Designing a minibinder against a HicB-like antitoxin domain

The target was a HicB-like antitoxin domain-containing protein from Bryobacterales.

Target sequence: MEYFAKFEPDPDSGFVIEFPDFGWGVSQGDDEEDGRRMATDLLTTMVQEHIRTGKELPNPGKFRGPKYRLIRLPAIQGMKAELYLALRRSGMTKAQLARRIGISKDEVDRVLDLSRHTRVERLEAAFAALGKQITIAIQDAA

Starting binder: MSTEEENQERLQSLVRELMRKGKGRELAAIARSLQPEDYDDESEFRIVASDRRGRVFYIRAPSEEDVEAVIAELEAA

Computed backbone of the complex, before any changes:
Amino acid sequence: MEYFAKFEPDPDSGFVIEFPDFGWGVSQGDDEEDGRRMATDLLTTMVQEHIRTGKELPNPGKFRGPKYRLIRLPAIQGMKAELYLALRRSGMTKAQLARRIGISKDEVDRVLDLSRHTRVERLEAAFAALGKQITIAIQDAA
Amino acid sequence: MSTEEENQERLQSLVRELMRKGKGRELAAIARSLQPEDYDDESEFRIVASDRRGRVFYIRAPSEEDVEAVIAELEAA
């Protein structure tokens, strides 16, 4: 799961960071590396809030130019966000998903919480209950 | 464009401007003063911001009247 961030240079050789697709988060970083960490944290926070409130995630837009960077959620958080999208598309409730996996509704809430630890086996079971399979691809770092 | 959309765009723009000007301390102070402790966990954030140290602060405004009050405070900052 990935969105473009706008990195606007600030007077102190850092960046002010926003996500055009969300329109409600602002962060700052000291340089490119710090900026990418801060953007990842901001994206995680915004996605978690959409999940917490039951809101739709915005469709990722395409943005071009030297100020735009593609920001990816960390792997586990990205899987949780994808599970949320799959659950929404299915029309299944959290309670129905819980019954199909054999876990509590509270455990489903933890699975969908980006700040909480979840074993990958639990994510695989949740996707399987939705008729989905996780596949893994490894790419060179940019 | 709805009043809610217009207010949200204005709020985002003011926060961006304050962050660019290095006024994150003023922004954080305003955010804290306008966030009563009795807002519940179901209240939506209108803004999330983080400074260079990774300190996160939130603006919750359950009504458009609350958003307009925040905008007025930020415009004065």

All structures and outcomes here come from computed predictions, not measurements.

Round one changed the binder's Q to E at position 12 and D to Y at 41. Q12, in the first helix, touched target W24 and hydrogen-bonded to E18 and the G25 backbone; binder D41 made a backbone hydrogen bond to target R52. The predicted verdict was much weaker binding, with no reliable pose. A carboxylate beside E18 may have been repelled.

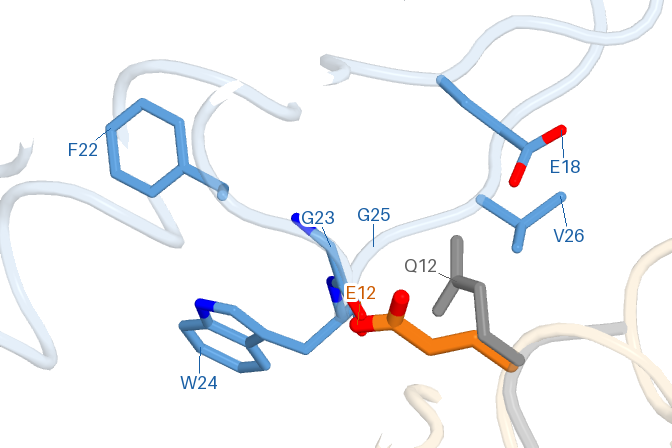
Q to E at 12, overlaid on the parent's pose near target E18, W24 and G25, with the old side chain gray, the new orange and the target blue. Here and below, any dashes link polar atoms that lie close in one sampled model; a bond that most other predictions lack is treated as absent in the text.

Round two substituted R to E at position 16 and F to M at 45. R16 formed a salt bridge with target E18, while F45, on the first strand, lay against target W24 and E49. As a result, predicted affinity fell sharply and docking became uncertain. Reversing the charge opposite E18 was a plausible cause.

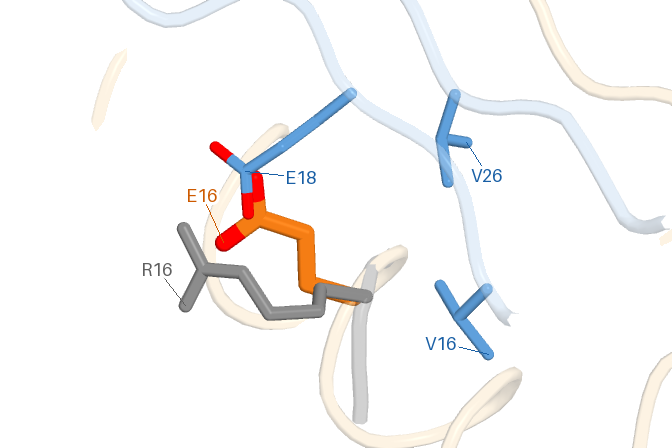
R to E at 16, with target V16, E18 and V26.

Round three tried R to H at position 16, again facing target E18, and E to W at 44, which had paired with target K55. These made the modelled binder less sticky. H16 hydrogen-bonded to E18 and touched target E8 and V16, while W44 found no lasting partner. Losing both salt bridges probably outweighed the new contacts.

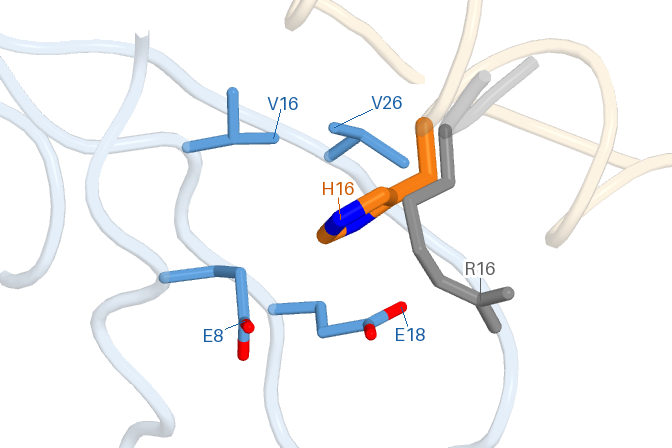
R to H at 16, with target E8, V16 and E18.

Round four changed D to E at position 41, by target R52, and I to W at 47, against target W24. Predicted binding worsened. E41 kept the backbone hydrogen bond, but W47 settled on target V26, and binder V48 lost its backbone pairing with W24. The bulky indole may have pried the strands apart.

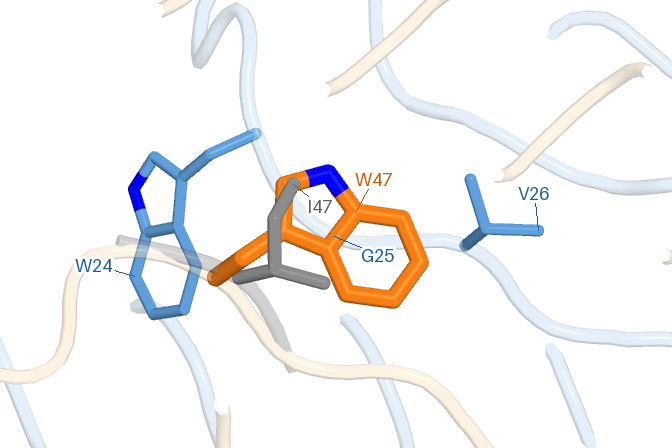
I to W at 47, with target W24, G25 and V26.

Round five substituted V to Y at position 15, which rested on target V26, and E to S at 44, the partner of target K55. Computed affinity dropped steeply, leaving no dependable pose. Tyrosine may have crowded the helix against the target strand, and serine could not keep the salt bridge.

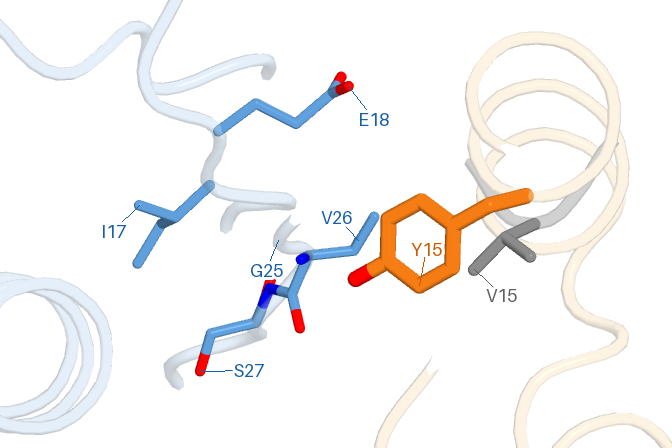
V to Y at 15, overlaid on the parent's pose near target E18 and V26.

Round six changed Q to L at position 12, by target E18, W24 and G25, and M to L at 19, which touched and backbone-bonded to target Q28. The pair made the binder stickier in the prediction and became the parent. L12 lay against E18, G23, W24 and V26; L19 kept Q28 and added V26. Covering this nonpolar patch apparently repaid the glutamine's lost hydrogen bonds.

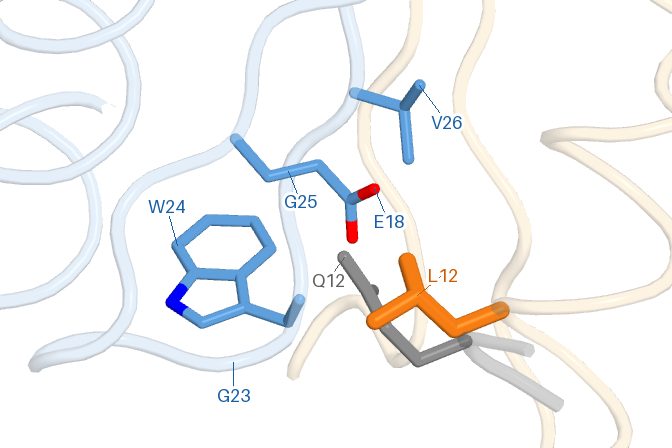
Q to L at 12, with target E18, G23, W24 and V26.

Round seven tried R to Y at position 16, which touched target V16 and paired with E18, and F to D at 45, against target W24 and E49. The computed verdict was far poorer binding, without a trustworthy pose. Tyrosine removed the positive charge, and aspartate near E49 may have added repulsion.

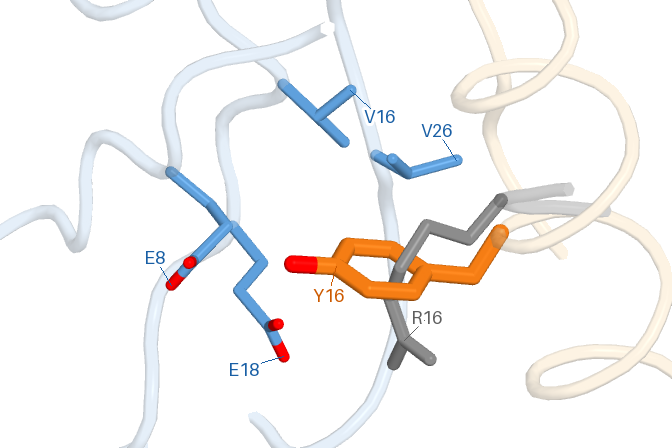
R to Y at 16, with target E8, V16 and E18.

Round eight changed V to H at position 15, R to W at 52 and Y to R at 58. V15 touched target V26, and Y58 target T45. The binder's R52, in a loop, formed salt bridges with target D10 and D30, bonded to the S13 backbone and touched Q28. Expected affinity plunged, and no convincing complex emerged. Tryptophan could not satisfy that acidic site, though the other substitutions may also have hurt.

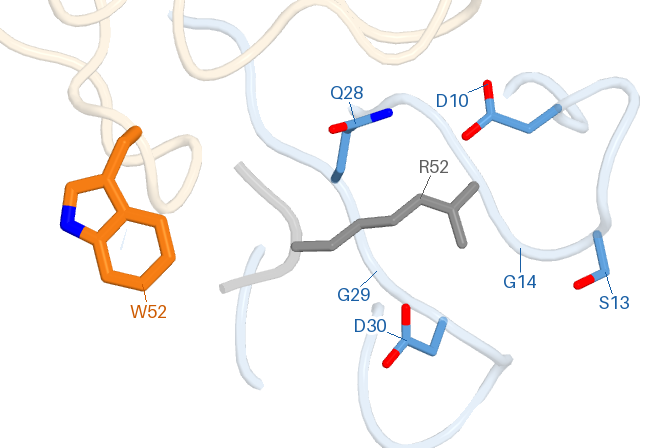
R to W at 52, overlaid on the parent's pose near target D10, S13, Q28 and D30.

Round nine substituted S to P at position 43, whose backbone bonded to target R52, and R to Q at 46, which grazed target W24. The modelled binder became stickier, and this was the new parent. Q46 settled against W24, but P43 held no persistent contact, L12 left W24, and F45 left both W24 and E49. Those contacts hardly explained the gain; proline may have stiffened the loop.

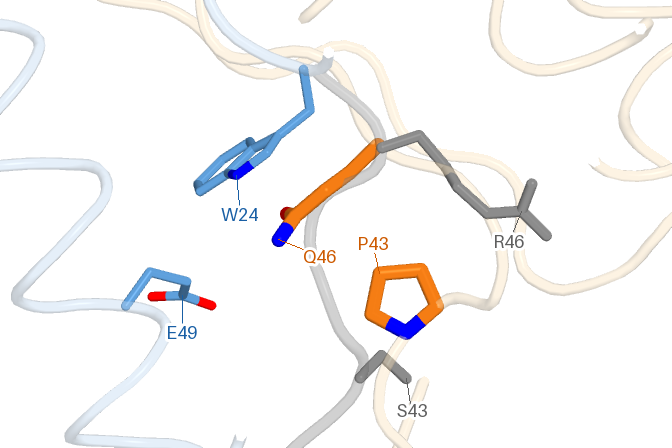
R to Q at 46 and S to P at 43, with target W24 and E49.

Round ten changed V to I at position 15, R to Y at 20 and E to S at 42. V15 touched target V26; R20 touched target V16 and bonded to the P9 backbone; E42 paired with target R52 while sitting near the like-charged E49. Predicted binding worsened greatly. I15 only brushed V26, Y20 lay on target D10, P11 and V16, and S42 disengaged. Binder R52 also lost its bond to S13, so several weakened polar contacts may have added up.

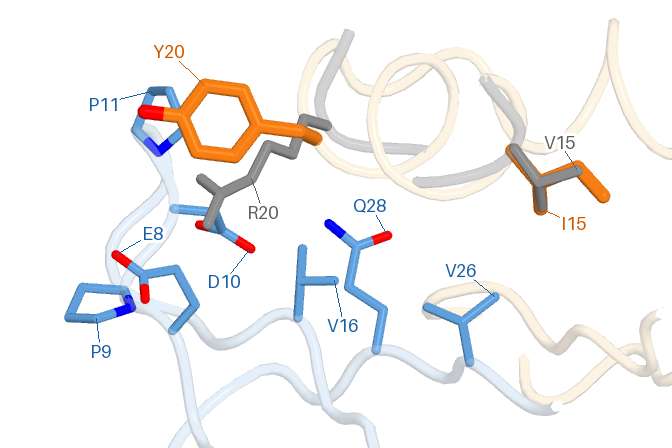
R to Y at 20 and V to I at 15, with target D10, P11, V16 and V26.

Round eleven tried Q to V at position 46, on target W24, and S to I at 50, which paired backbones with target V26 and Q28 and hydrogen-bonded to S27. Computed affinity held about level, and the parent stayed. V46 still touched W24, while I50 kept the pairing and reached the target helix at M38, D41 and L42. That packing may have been offset by the lost hydroxyl or glutamine.

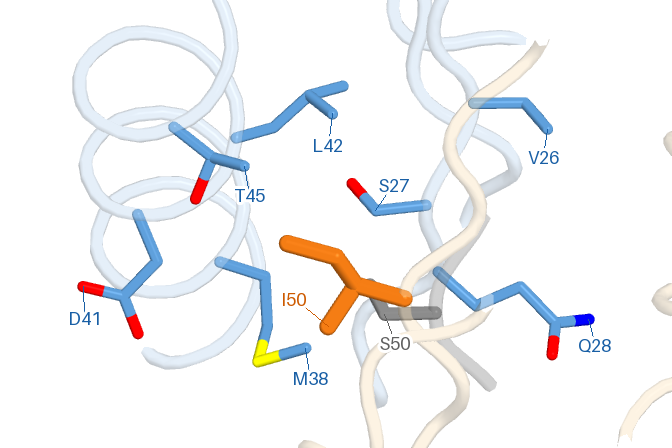
S to I at 50, with target S27, M38, D41 and L42.

Round twelve changed V to S at position 48 and S to K at 50. V48 leaned on target W24 and paired backbones with W24 and V26; S50 continued the pairing and bonded to S27. These left the modelled binder far less sticky, its placement unresolved. Serine favors strands less than valine does, and lysine may have been awkward beside target M38 and L42.

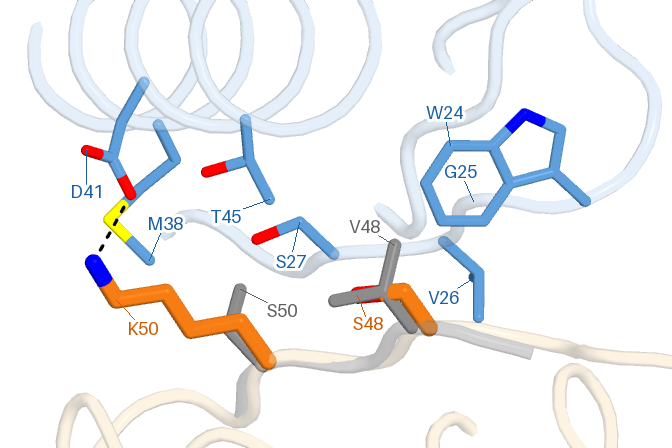
S to K at 50 and V to S at 48, with target W24, V26 and M38.

Round thirteen combined I to V at position 47, against target W24, with S to I at 50, beside target V26, S27 and Q28. Predicted binding improved, giving a new parent. V47 merely skimmed W24 and V26, I50 again met target M38, D41 and L42, and binder Y58 gained W24. Since I50 had brought no net gain alongside V46, its benefit seemed to depend on its neighbors; the smaller V47 perhaps let the strand seat better.

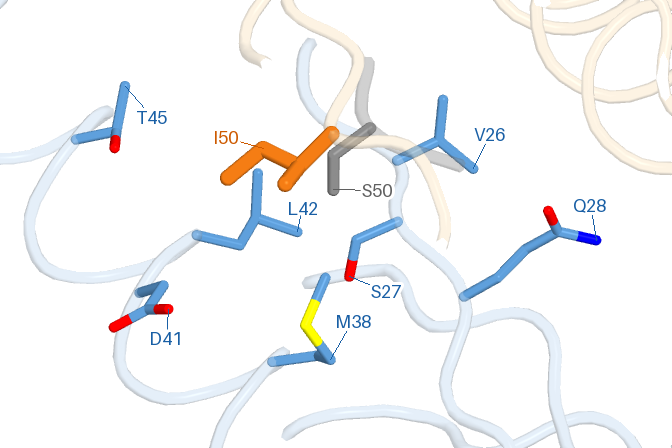
S to I at 50, with target V26, M38, D41 and L42.

Round fourteen substituted V to S at position 48, paired with target W24 and V26, and D to V at 51, which lightly touched target M38. Expected affinity fell heavily, with no credible pose. Both variants carrying S48 had now behaved this way, implicating the loss of valine, although it was never changed alone.

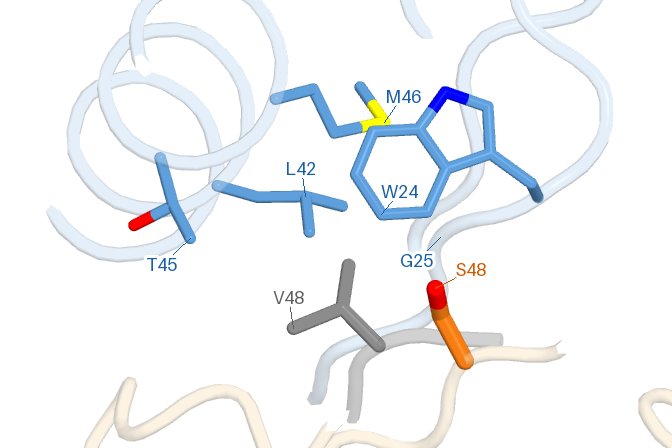
V to S at 48, overlaid on the parent's pose near target W24, L42 and T45.

Round fifteen changed G to T at position 24, E to N at 42 and P to F at 43. Binder G24 had no regular contact, E42 sat between target R52 and E49, and P43 grazed target K55. The binder came out stickier in the model and became the parent. T24 and N42 stayed clear of the target, while F43 rested on target T53. Binder D41 took over the salt bridge to target R52, and D40 bonded to that arginine through the backbone. Keeping a charge pair while relieving repulsion from E49 probably helped.

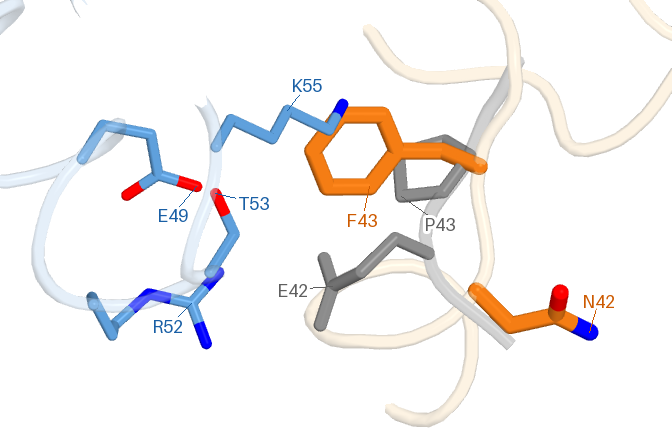
P to F at 43 and E to N at 42, with target E49, R52 and T53.

Round sixteen tried S to L at position 33, D to R at 40 and D to E at 66. Only D40 had engaged the target, at R52. The predicted verdict was much weaker binding. None of the new residues held a contact, and binder D41 lost its salt bridge, although F43 gained target W24, H50 and K55. An arginine placed near target R52 may have pushed this segment away.

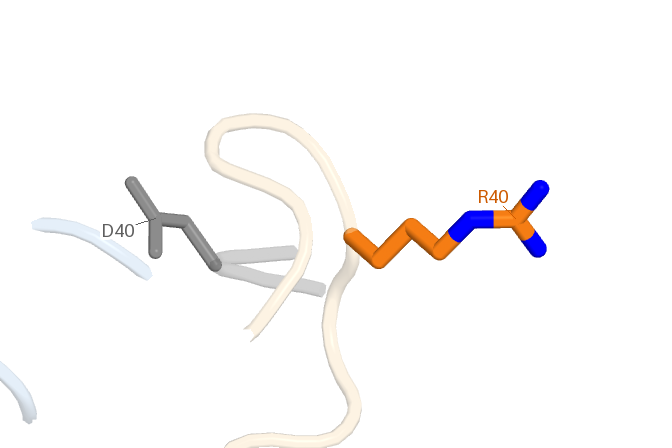
D to R at 40, with the old binder overlaid on the new pose and no target residue near enough to draw.

The best design came from round fifteen, with a confidently modelled interface and far better predicted binding than the start. It carried L12, L19, T24, N42, F43, Q46, V47 and I50.

Final binder: MSTEEENQERLLSLVRELLRKGKTRELAAIARSLQPEDYDDNFEFQVVAIDRRGRVFYIRAPSEEDVEAVIAELEAA

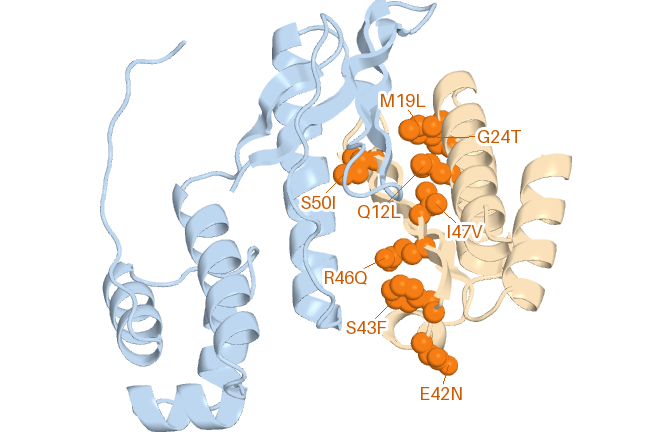
The final complex, with the target pale blue, the binder pale orange and substituted side chains as orange spheres.

The predictions favored a binder that pairs a strand with target W24 to V26, using valine at 48, a modest side chain at 47 and, in that setting, isoleucine at 50 reaching the target helix. On the binder's first helix, they favored leucines at 12 and 19 over target V26, with valine kept at 15. Charges were best matched locally: binder R16 to target E18, binder R52 to target D10 and D30, and binder D41 to target R52, with a neutral residue at 42 and phenylalanine at 43 against target T53. Because substitutions always came in groups, these assignments remain inferences. The models argued against acids facing target E18 or E49, arginine near target R52, bulky rings at 15 or 47, and serine at 48.